# Side-chain changes in a nanobody modelled against a ribbon-helix-helix antitoxin

The target was a ribbon-helix-helix domain protein, the antitoxin component of a toxin-antitoxin system.

Target sequence: MINKNERTVETYKQAGATMRLTKSLINQLVVDISPVLLAKDQDRLLKAMNMIDEVSSHAEDNMFKDHPQLNNHYIDVFYGDVSDEPRNEVDKKIIEMAKEVSDGLFTRKGN

Starting nanobody, numbered sequentially rather than by an antibody scheme: EVQLVESGGGVVQPGGSLRLSCAASGFLISSDKMYWYRQAAGIERELIATIGRRGNTFYVDSVKGRFTISRDNSENTMYLQMNSLRAEDTGLYYCARRDLFEGGRIYWGQGTLVTVSS

Predicted starting complex, target first:
């Protein structure tokens, strides 16, 4: 884990944005890939989703430990579909950051 | 359908103890991350403790060592054991649930009042 002074609120928000985008895509992946999977591989996918979600739970706890004065809107940093309507100003910012992550995946280096 | 009902609040002397309960219905309490929050007058809700799906716990510094979060899966109930209570622990205590199947939406109970006064 990087030093505490580097684990800023902005660092956690960036991690949250990437995590929420990833989980939103995994939900779509479940829909798209399940029809071509045997039951054993569908079960493997569900177990992987559970492991990723556990990482979100720990990251959230670390955020509140490092920044105990954050208000309750920060409960939305690691959770929520990025396609949903913003629930509050924190959620709105995270959804915007998630769109930036997605756009960045399609940005050509040196373009 | 999904309900969280807090109970066990009351008036207690400083240094005393209370056990809060959060009875769940409509879901299995063992399958979700659960939270305890509290709200003092004029202040936004503050997180005090979490319990993850695998039973891992987290406490904010102001309650660590005094409060214990737990759950009883057979009764579908989460608990907050509060010891060595202080005046600053006075507030409305909420349990909350993270619903992982609806994108991690959070659901709140109605709250139970804890008053610590001499």
């Amino acid at each position: 884990m990087i030093n505490k002074n580097e684990r800023t609120v902005e660092t956690y928000k960036q991690a949250g944005a990437t995590m929420r985008l990833t989980k939103s895509l995994i939900n779509q992946l479940v829909v798209d890939i399940s029809p071509v999977l045997l039951a054993k591989d569908q079960d493997r996918l569900l177990k992987a989703m559970n492991m990723i979600d556990e990482v979100s739970s720990h990251a959230e706890d670390n955020m509140f430990k490092d920044h105990p004065q954050l208000n309750n809107h920060y409960i939305d940093v690691f959770y929520g579909d990025v396609s949903d309507e913003p629930r509050n100003e924190v959620d709105k910012k995270i959804i915007e950051m998630a769109k930036e992550v997605s756009d960045g995946l399609f940005t050509r280096k040196g373009n | 359908e999904v309900q969280l009902v807090e109970s066990g609040g009351g008036v207690v002397q400083p240094g005393g103890s209370l056990r809060l309960s959060c009875a769940a219905s409509g879901f299995l309490i063992s399958s979700d991350k659960m939270y305890w929050y509290r709200q003092a007058a004029g202040i936004e809700r503050e997180l005090i403790a979490t319990i993850g799906r695998r039973g891992n716990t987290f406490y904010v510094d102001s309650v660590k060592g005094r409060f214990t979060i737990s759950r009883d899966n057979s009764e579908n109930t989460m608990y907050l054991q509060m010891n060595s209570l202080r005046a600053e622990d006075t507030g409305l205590y909420y349990c909350a649930r993270r619903d992982l199947f609806e994108g991690g939406r959070i659901y709140w109970g109605q709250g139970t009042l804890v008053t610590v006064s001499s």

All structures and binding effects were computed, so they are plausible estimates rather than measurements.

## Round 1: R98M

R98, in the binder's CDR3, rested against target I75 and Y79, near the similarly charged target R87. Upon R98M, the complex was predicted to form less readily, and the starting design remained the baseline. The variant could not be placed reliably on the target. Methionine is long but uncharged, so the positive charge may have been worth more than any repulsion it caused.

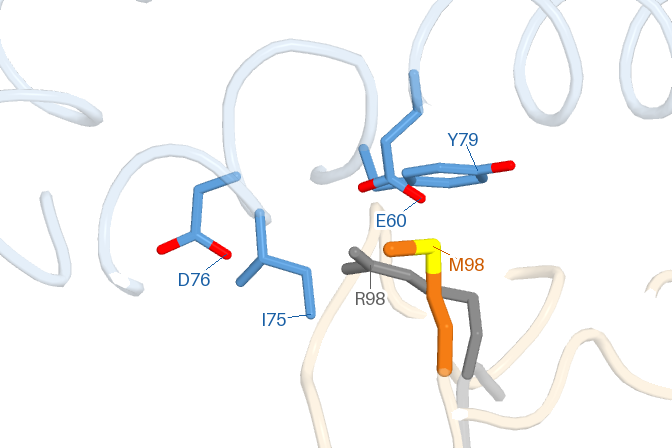
R98M is overlaid on the baseline pose, with the old side chain gray, the new one orange, and target E60, I75, D76 and Y79 blue. Throughout, dashed lines are the polar contacts of just the one model drawn; the description keeps to bonds found in a majority of the models.

## Round 2: F58E and R98N

F58E replaced a CDR2 ring lying against target D61, F64 and K65, while R98N shortened the side chain beside target I75 and Y79. Against the baseline, the pair was predicted to give a poorer binder and was dropped. No dependable pose emerged. Glutamate might have been repelled by target D61, and asparagine lacked arginine's reach and charge, but their effects could not be separated.

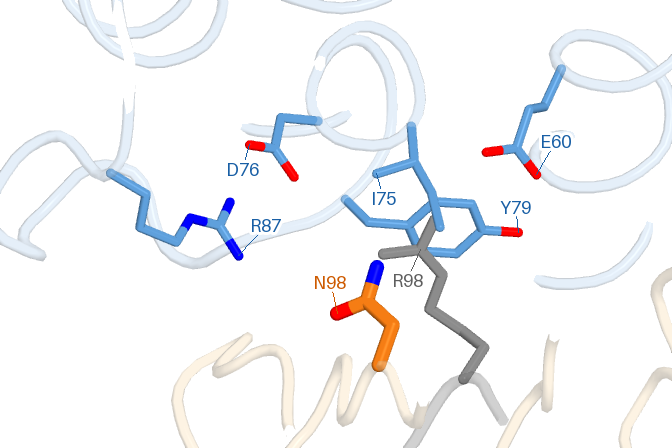
R98N is shown with target E60, I75, D76, Y79 and R87.

## Round 3: N56Y

N56, in the binder's CDR2, formed a hydrogen bond with target H58. N56Y left the modelled hold on the target looser and was not kept. The variant's placement was uncertain, although a bulky ring may have fitted poorly where a small amide had bonded.

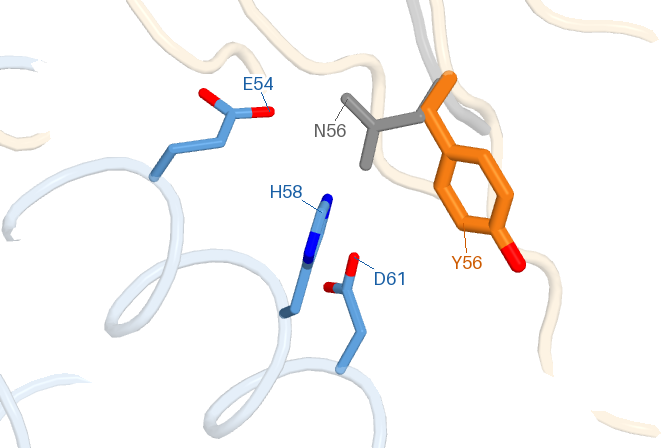
N56Y is superimposed on the baseline pose beside target E54, H58 and D61.

## Round 4: R98P

R98P put proline in place of the CDR3 arginine that lay against target I75 and Y79. The complex was expected to form less readily, so arginine stayed. New contacts could not be assigned with confidence. Proline may have strained the loop, but since methionine had also fared worse, loss of the charged side chain was the simpler explanation.

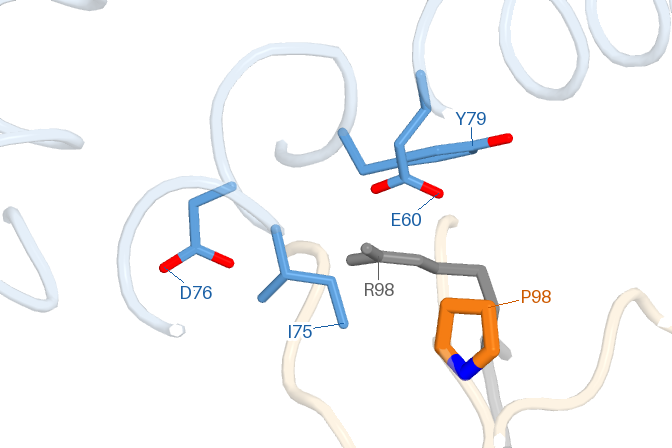
R98P is laid onto the baseline pose with target E60, I75, D76 and Y79.

## Round 5: I106L

I106, in the binder's CDR3, made a hydrophobic contact with target I75. I106L was predicted to yield a better binder and became the baseline.

Leucine still met target I75, and its different branching perhaps suited that surface better. Elsewhere, binder R98 no longer lay close to target R87, and binder R53 moved its salt bridge from target D53 to E54. The benefit may therefore have been partly indirect.

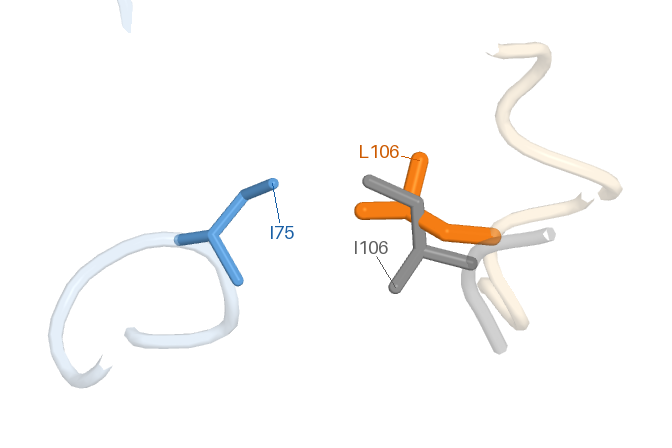
I106L is shown beside target I75.

## Round 6: K33S

K33, in the binder's CDR1, formed salt bridges with target E60 and D61, lay against target S57 and hydrogen-bonded to its backbone. K33S left the predicted hold much looser, and lysine was retained. The variant had no well-defined pose. Serine, short and neutral, presumably could not replace an amine that reached both acidic residues on the target helix.

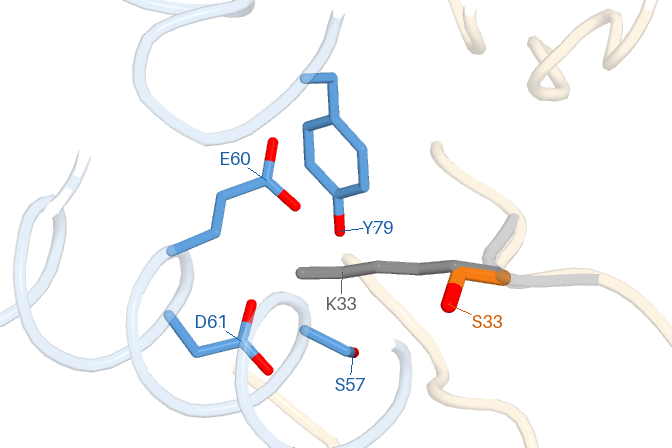
K33S is overlaid on the baseline pose with target S57, E60, D61 and Y79.

## Round 7: T50D and F58N

Both changes fell in the binder's CDR2, where T50 hydrogen-bonded to target D61 and F58 covered target D61, F64 and K65. With T50D and F58N, the complex was predicted to form far less readily, and neither was carried forward. No reliable arrangement was obtained. Repulsion between the new aspartate and target D61, loss of the aromatic ring, or both could have been responsible.

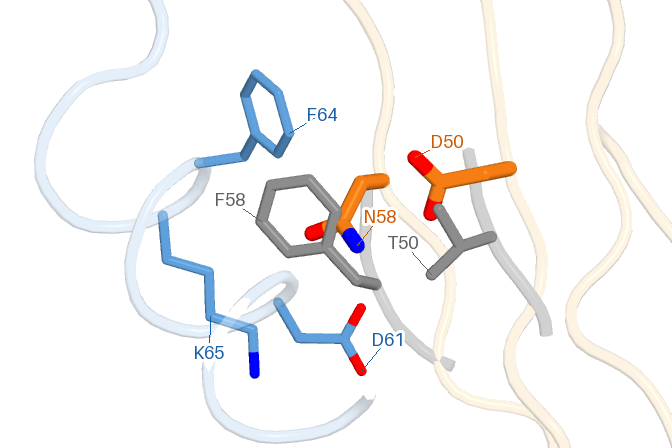
T50D and F58N are shown with target D61, F64 and K65.

## Round 8: R54G and F101A

R54G removed a CDR2 side chain that leaned on target E54, and F101A trimmed a CDR3 residue with no lasting target contact. Together they gave a better predicted binder, which became the baseline.

Binder G54 only grazed target E54, and the salt bridge of binder R53 returned from target E54 to D53. The backbone of binder R45 gained a hydrogen bond to target N72, while binder R105 approached the like-charged target R87. Glycine may have let CDR2 settle more comfortably, but neither change could be credited alone.

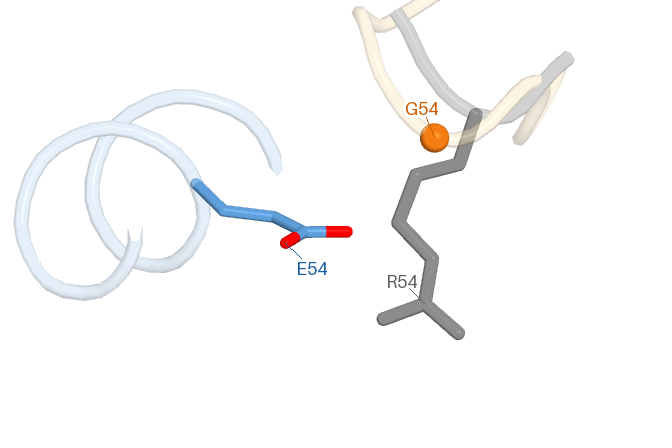
R54G is shown next to target E54.

## Round 9: D32Y and F58L

D32Y altered a CDR1 residue without persistent target contacts, and F58L replaced the CDR2 ring against target D61, F64 and K65. The pair left the computed hold far looser and was discarded.

Leucine touched the same target residues, but other contacts shifted. Binder N56 switched its hydrogen bond from target H58 to D61, and binder R53 and L100 lost their packing against target N50 and D53, respectively. New links from binder E44 to target H73 and from binder R53 to target E54 apparently did not compensate. This round alone could not apportion the loss.

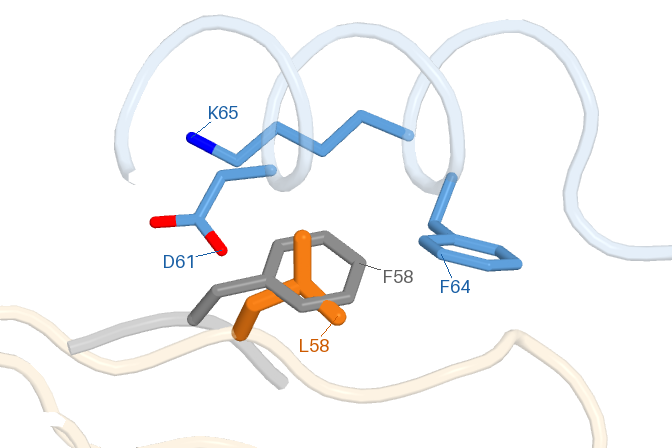
F58L is shown among target D61, F64 and K65.

## Round 10: G52S

G52, in the binder's CDR2, made only glancing contact with target S57. Upon G52S, the complex was predicted to form more readily, and serine entered the baseline. It hydrogen-bonded to target E54, although the bond between binder N56 and target H58 was lost. A small hydroxyl group probably supplied the carboxylate with a partner while taking up little room.

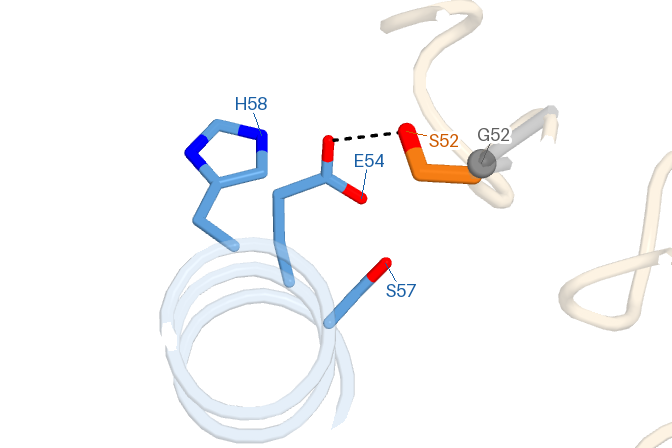
G52S is shown with target E54, S57 and H58.

## Round 11: S52G and R98L

S52G removed the CDR2 hydroxyl bonded to target E54. R98L replaced the CDR3 arginine, which in this baseline formed salt bridges with target E60 and D76, bonded to the backbone of target I75, and rested on target I75 and Y79. The combination was predicted to give a far poorer binder, and the baseline stood.

Glycine merely brushed target S57, and leucine kept only the contact with target Y79. Binder E44 and R45 lost their hydrogen bonds to target N72, while binder Y37 and W108 came to lie against it and binder Y35 met target I75. The added packing seemingly could not replace the polar interactions, though each change's share was unresolved.

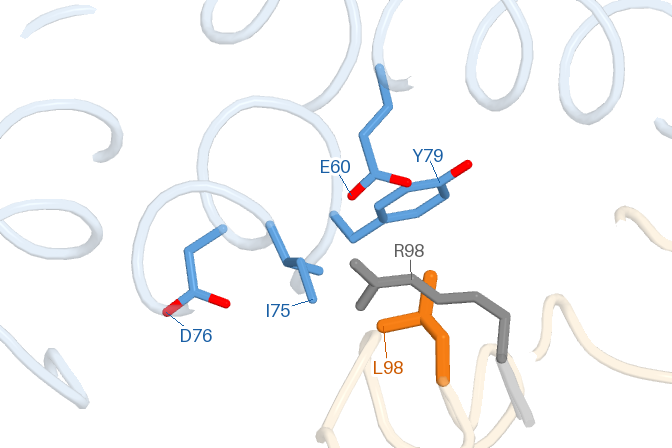
R98L is shown with target E60, I75, D76 and Y79.

## Round 12: S52F

S52F placed a large ring at the CDR2 position that hydrogen-bonded to target E54. It left the modelled hold much looser, so serine was kept. The variant could not be positioned with confidence. Phenylalanine has no hydroxyl to offer and probably crowded a site that had accommodated glycine and serine.

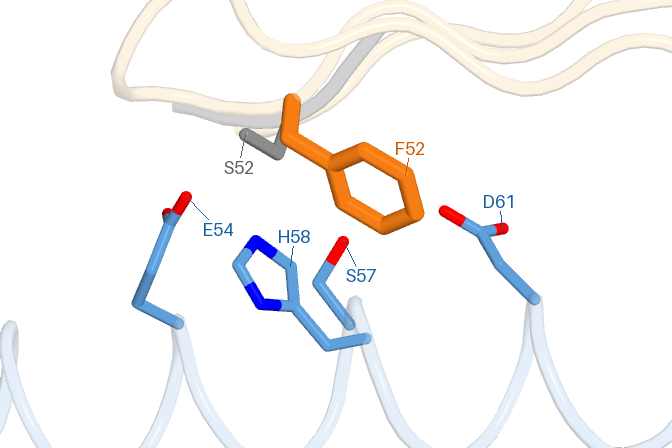
S52F is superimposed on the baseline pose with target E54, S57, H58 and D61.

## Round 13: D32Y

D32Y was now made alone, at a CDR1 position with no stable target contact. The complex was predicted to form far less readily, and aspartate remained.

Tyrosine made no lasting contact either. However, binder S52 and G54 lost their hydrogen bonds to target E54, and binder R53 lost its bond to target N50, while binder Y37 gained contact with target I75. The aspartate may have supported the neighbouring CDR2 loop, since direct contacts did not explain the result.

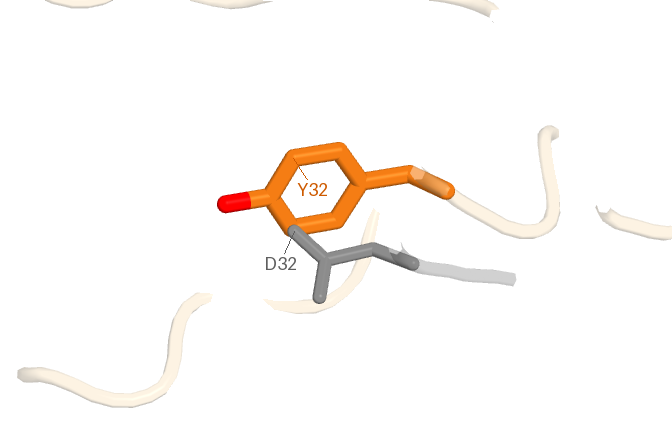
D32Y is shown with no target residue near enough to be drawn.

## Round 14: F58L

F58L, also made alone, replaced the CDR2 ring spanning target D61, F64 and K65. Against the baseline, it was expected to give a far poorer binder and was not adopted.

Leucine reached the same residues, but binder K33 lost its packing against target S57, and binder E44 and R45 lost their hydrogen bonds to target N72. Binder Y37 gained contact with target I75, and binder R53 bridged to target E54. A flat ring probably seated the binder against target F64 better than a branched chain could. Each change from round 9 was thus unfavorable by itself.

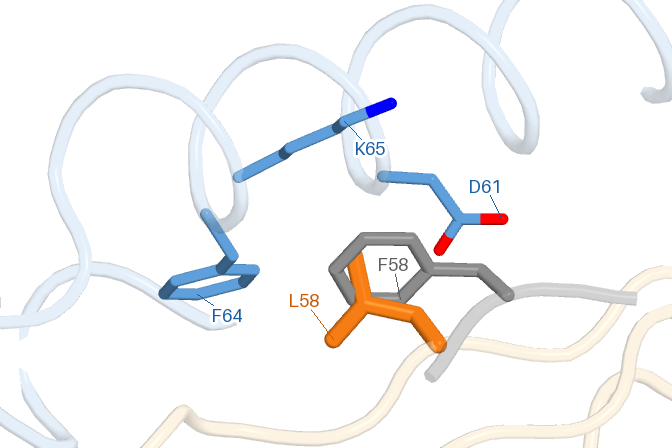
F58L is shown against target D61, F64 and K65.

## Round 15: R105H

R105, in the binder's CDR3, lay against target R87 despite their shared charge. R105H left the predicted hold looser and was set aside. Histidine scarcely reached target D84, binder E44 lost its packing against target N72, and binder K64 came near the like-charged target K65. Arginines can stack, particularly with acidic residues nearby, so the original pairing may have been useful.

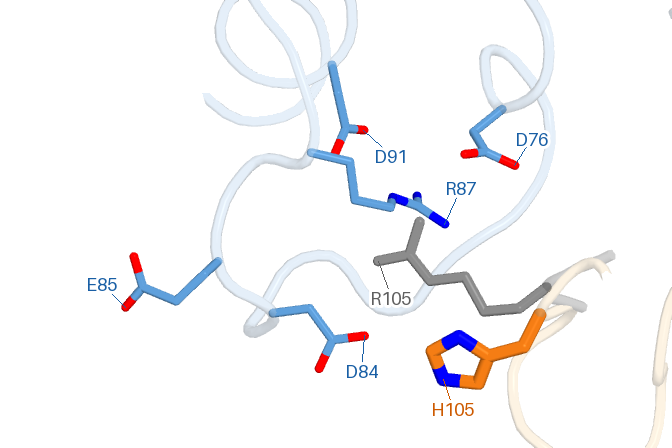
R105H is shown with target D76, D84, E85, R87 and D91.

## Round 16: L100T

L100, in the binder's CDR3, touched target D53 and Y79. Upon L100T, the complex was predicted to form about as readily, and the baseline kept leucine. Threonine retained only the contact with target Y79, and binder E44 no longer packed against target N72. The lost contacts therefore seemed to contribute little.

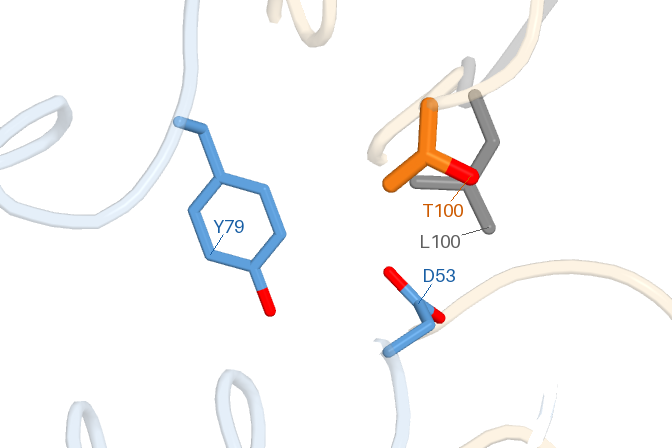
L100T is shown with target D53 and Y79.

## The final design and what the target favored

The best design carried G52S, R54G, F101A and I106L. It was predicted to bind far better than the start, with a confidently modelled interface.

Final sequence: EVQLVESGGGVVQPGGSLRLSCAASGFLISSDKMYWYRQAAGIERELIATISRGGNTFYVDSVKGRFTISRDNSENTMYLQMNSLRAEDTGLYYCARRDLAEGGRLYWGQGTLVTVSS

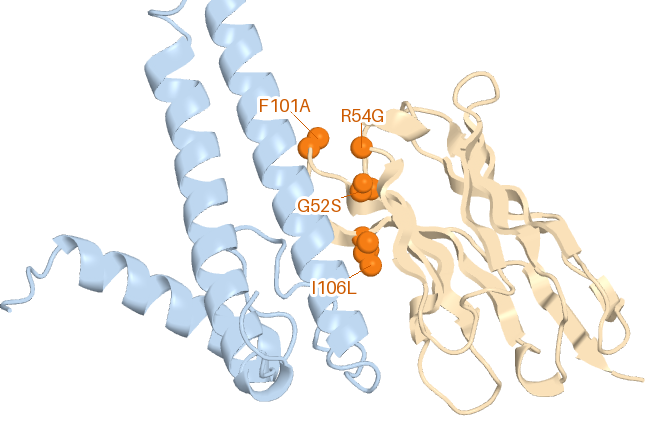
The whole final complex is shown with the target pale blue, the binder pale orange, and side chains that differ from the start as orange spheres.

The predictions favored long, positive side chains facing the target's acidic surface: binder K33 for target E60 and D61, and binder R98 for target E60 and D76. Binder Y35 and T50 added hydrogen bonds to target E60 and D61, respectively, though neither was varied alone. For packing, the preference was for an aromatic ring at binder position 58, against target F64, and leucine over isoleucine at 106, against target I75.

In the binder's CDR2, the predictions favored small polar residues, serine at 52 and asparagine at 56, while glycine at 54 was supported only together with F101A. Binder position 100 tolerated threonine. The binder changes to avoid, on this computed evidence, were neutral residues at 33 or 98, bulky rings at 52 or 56, loss of the ring at 58, histidine at 105, and tyrosine at 32, even though that position made no steady contact with the target.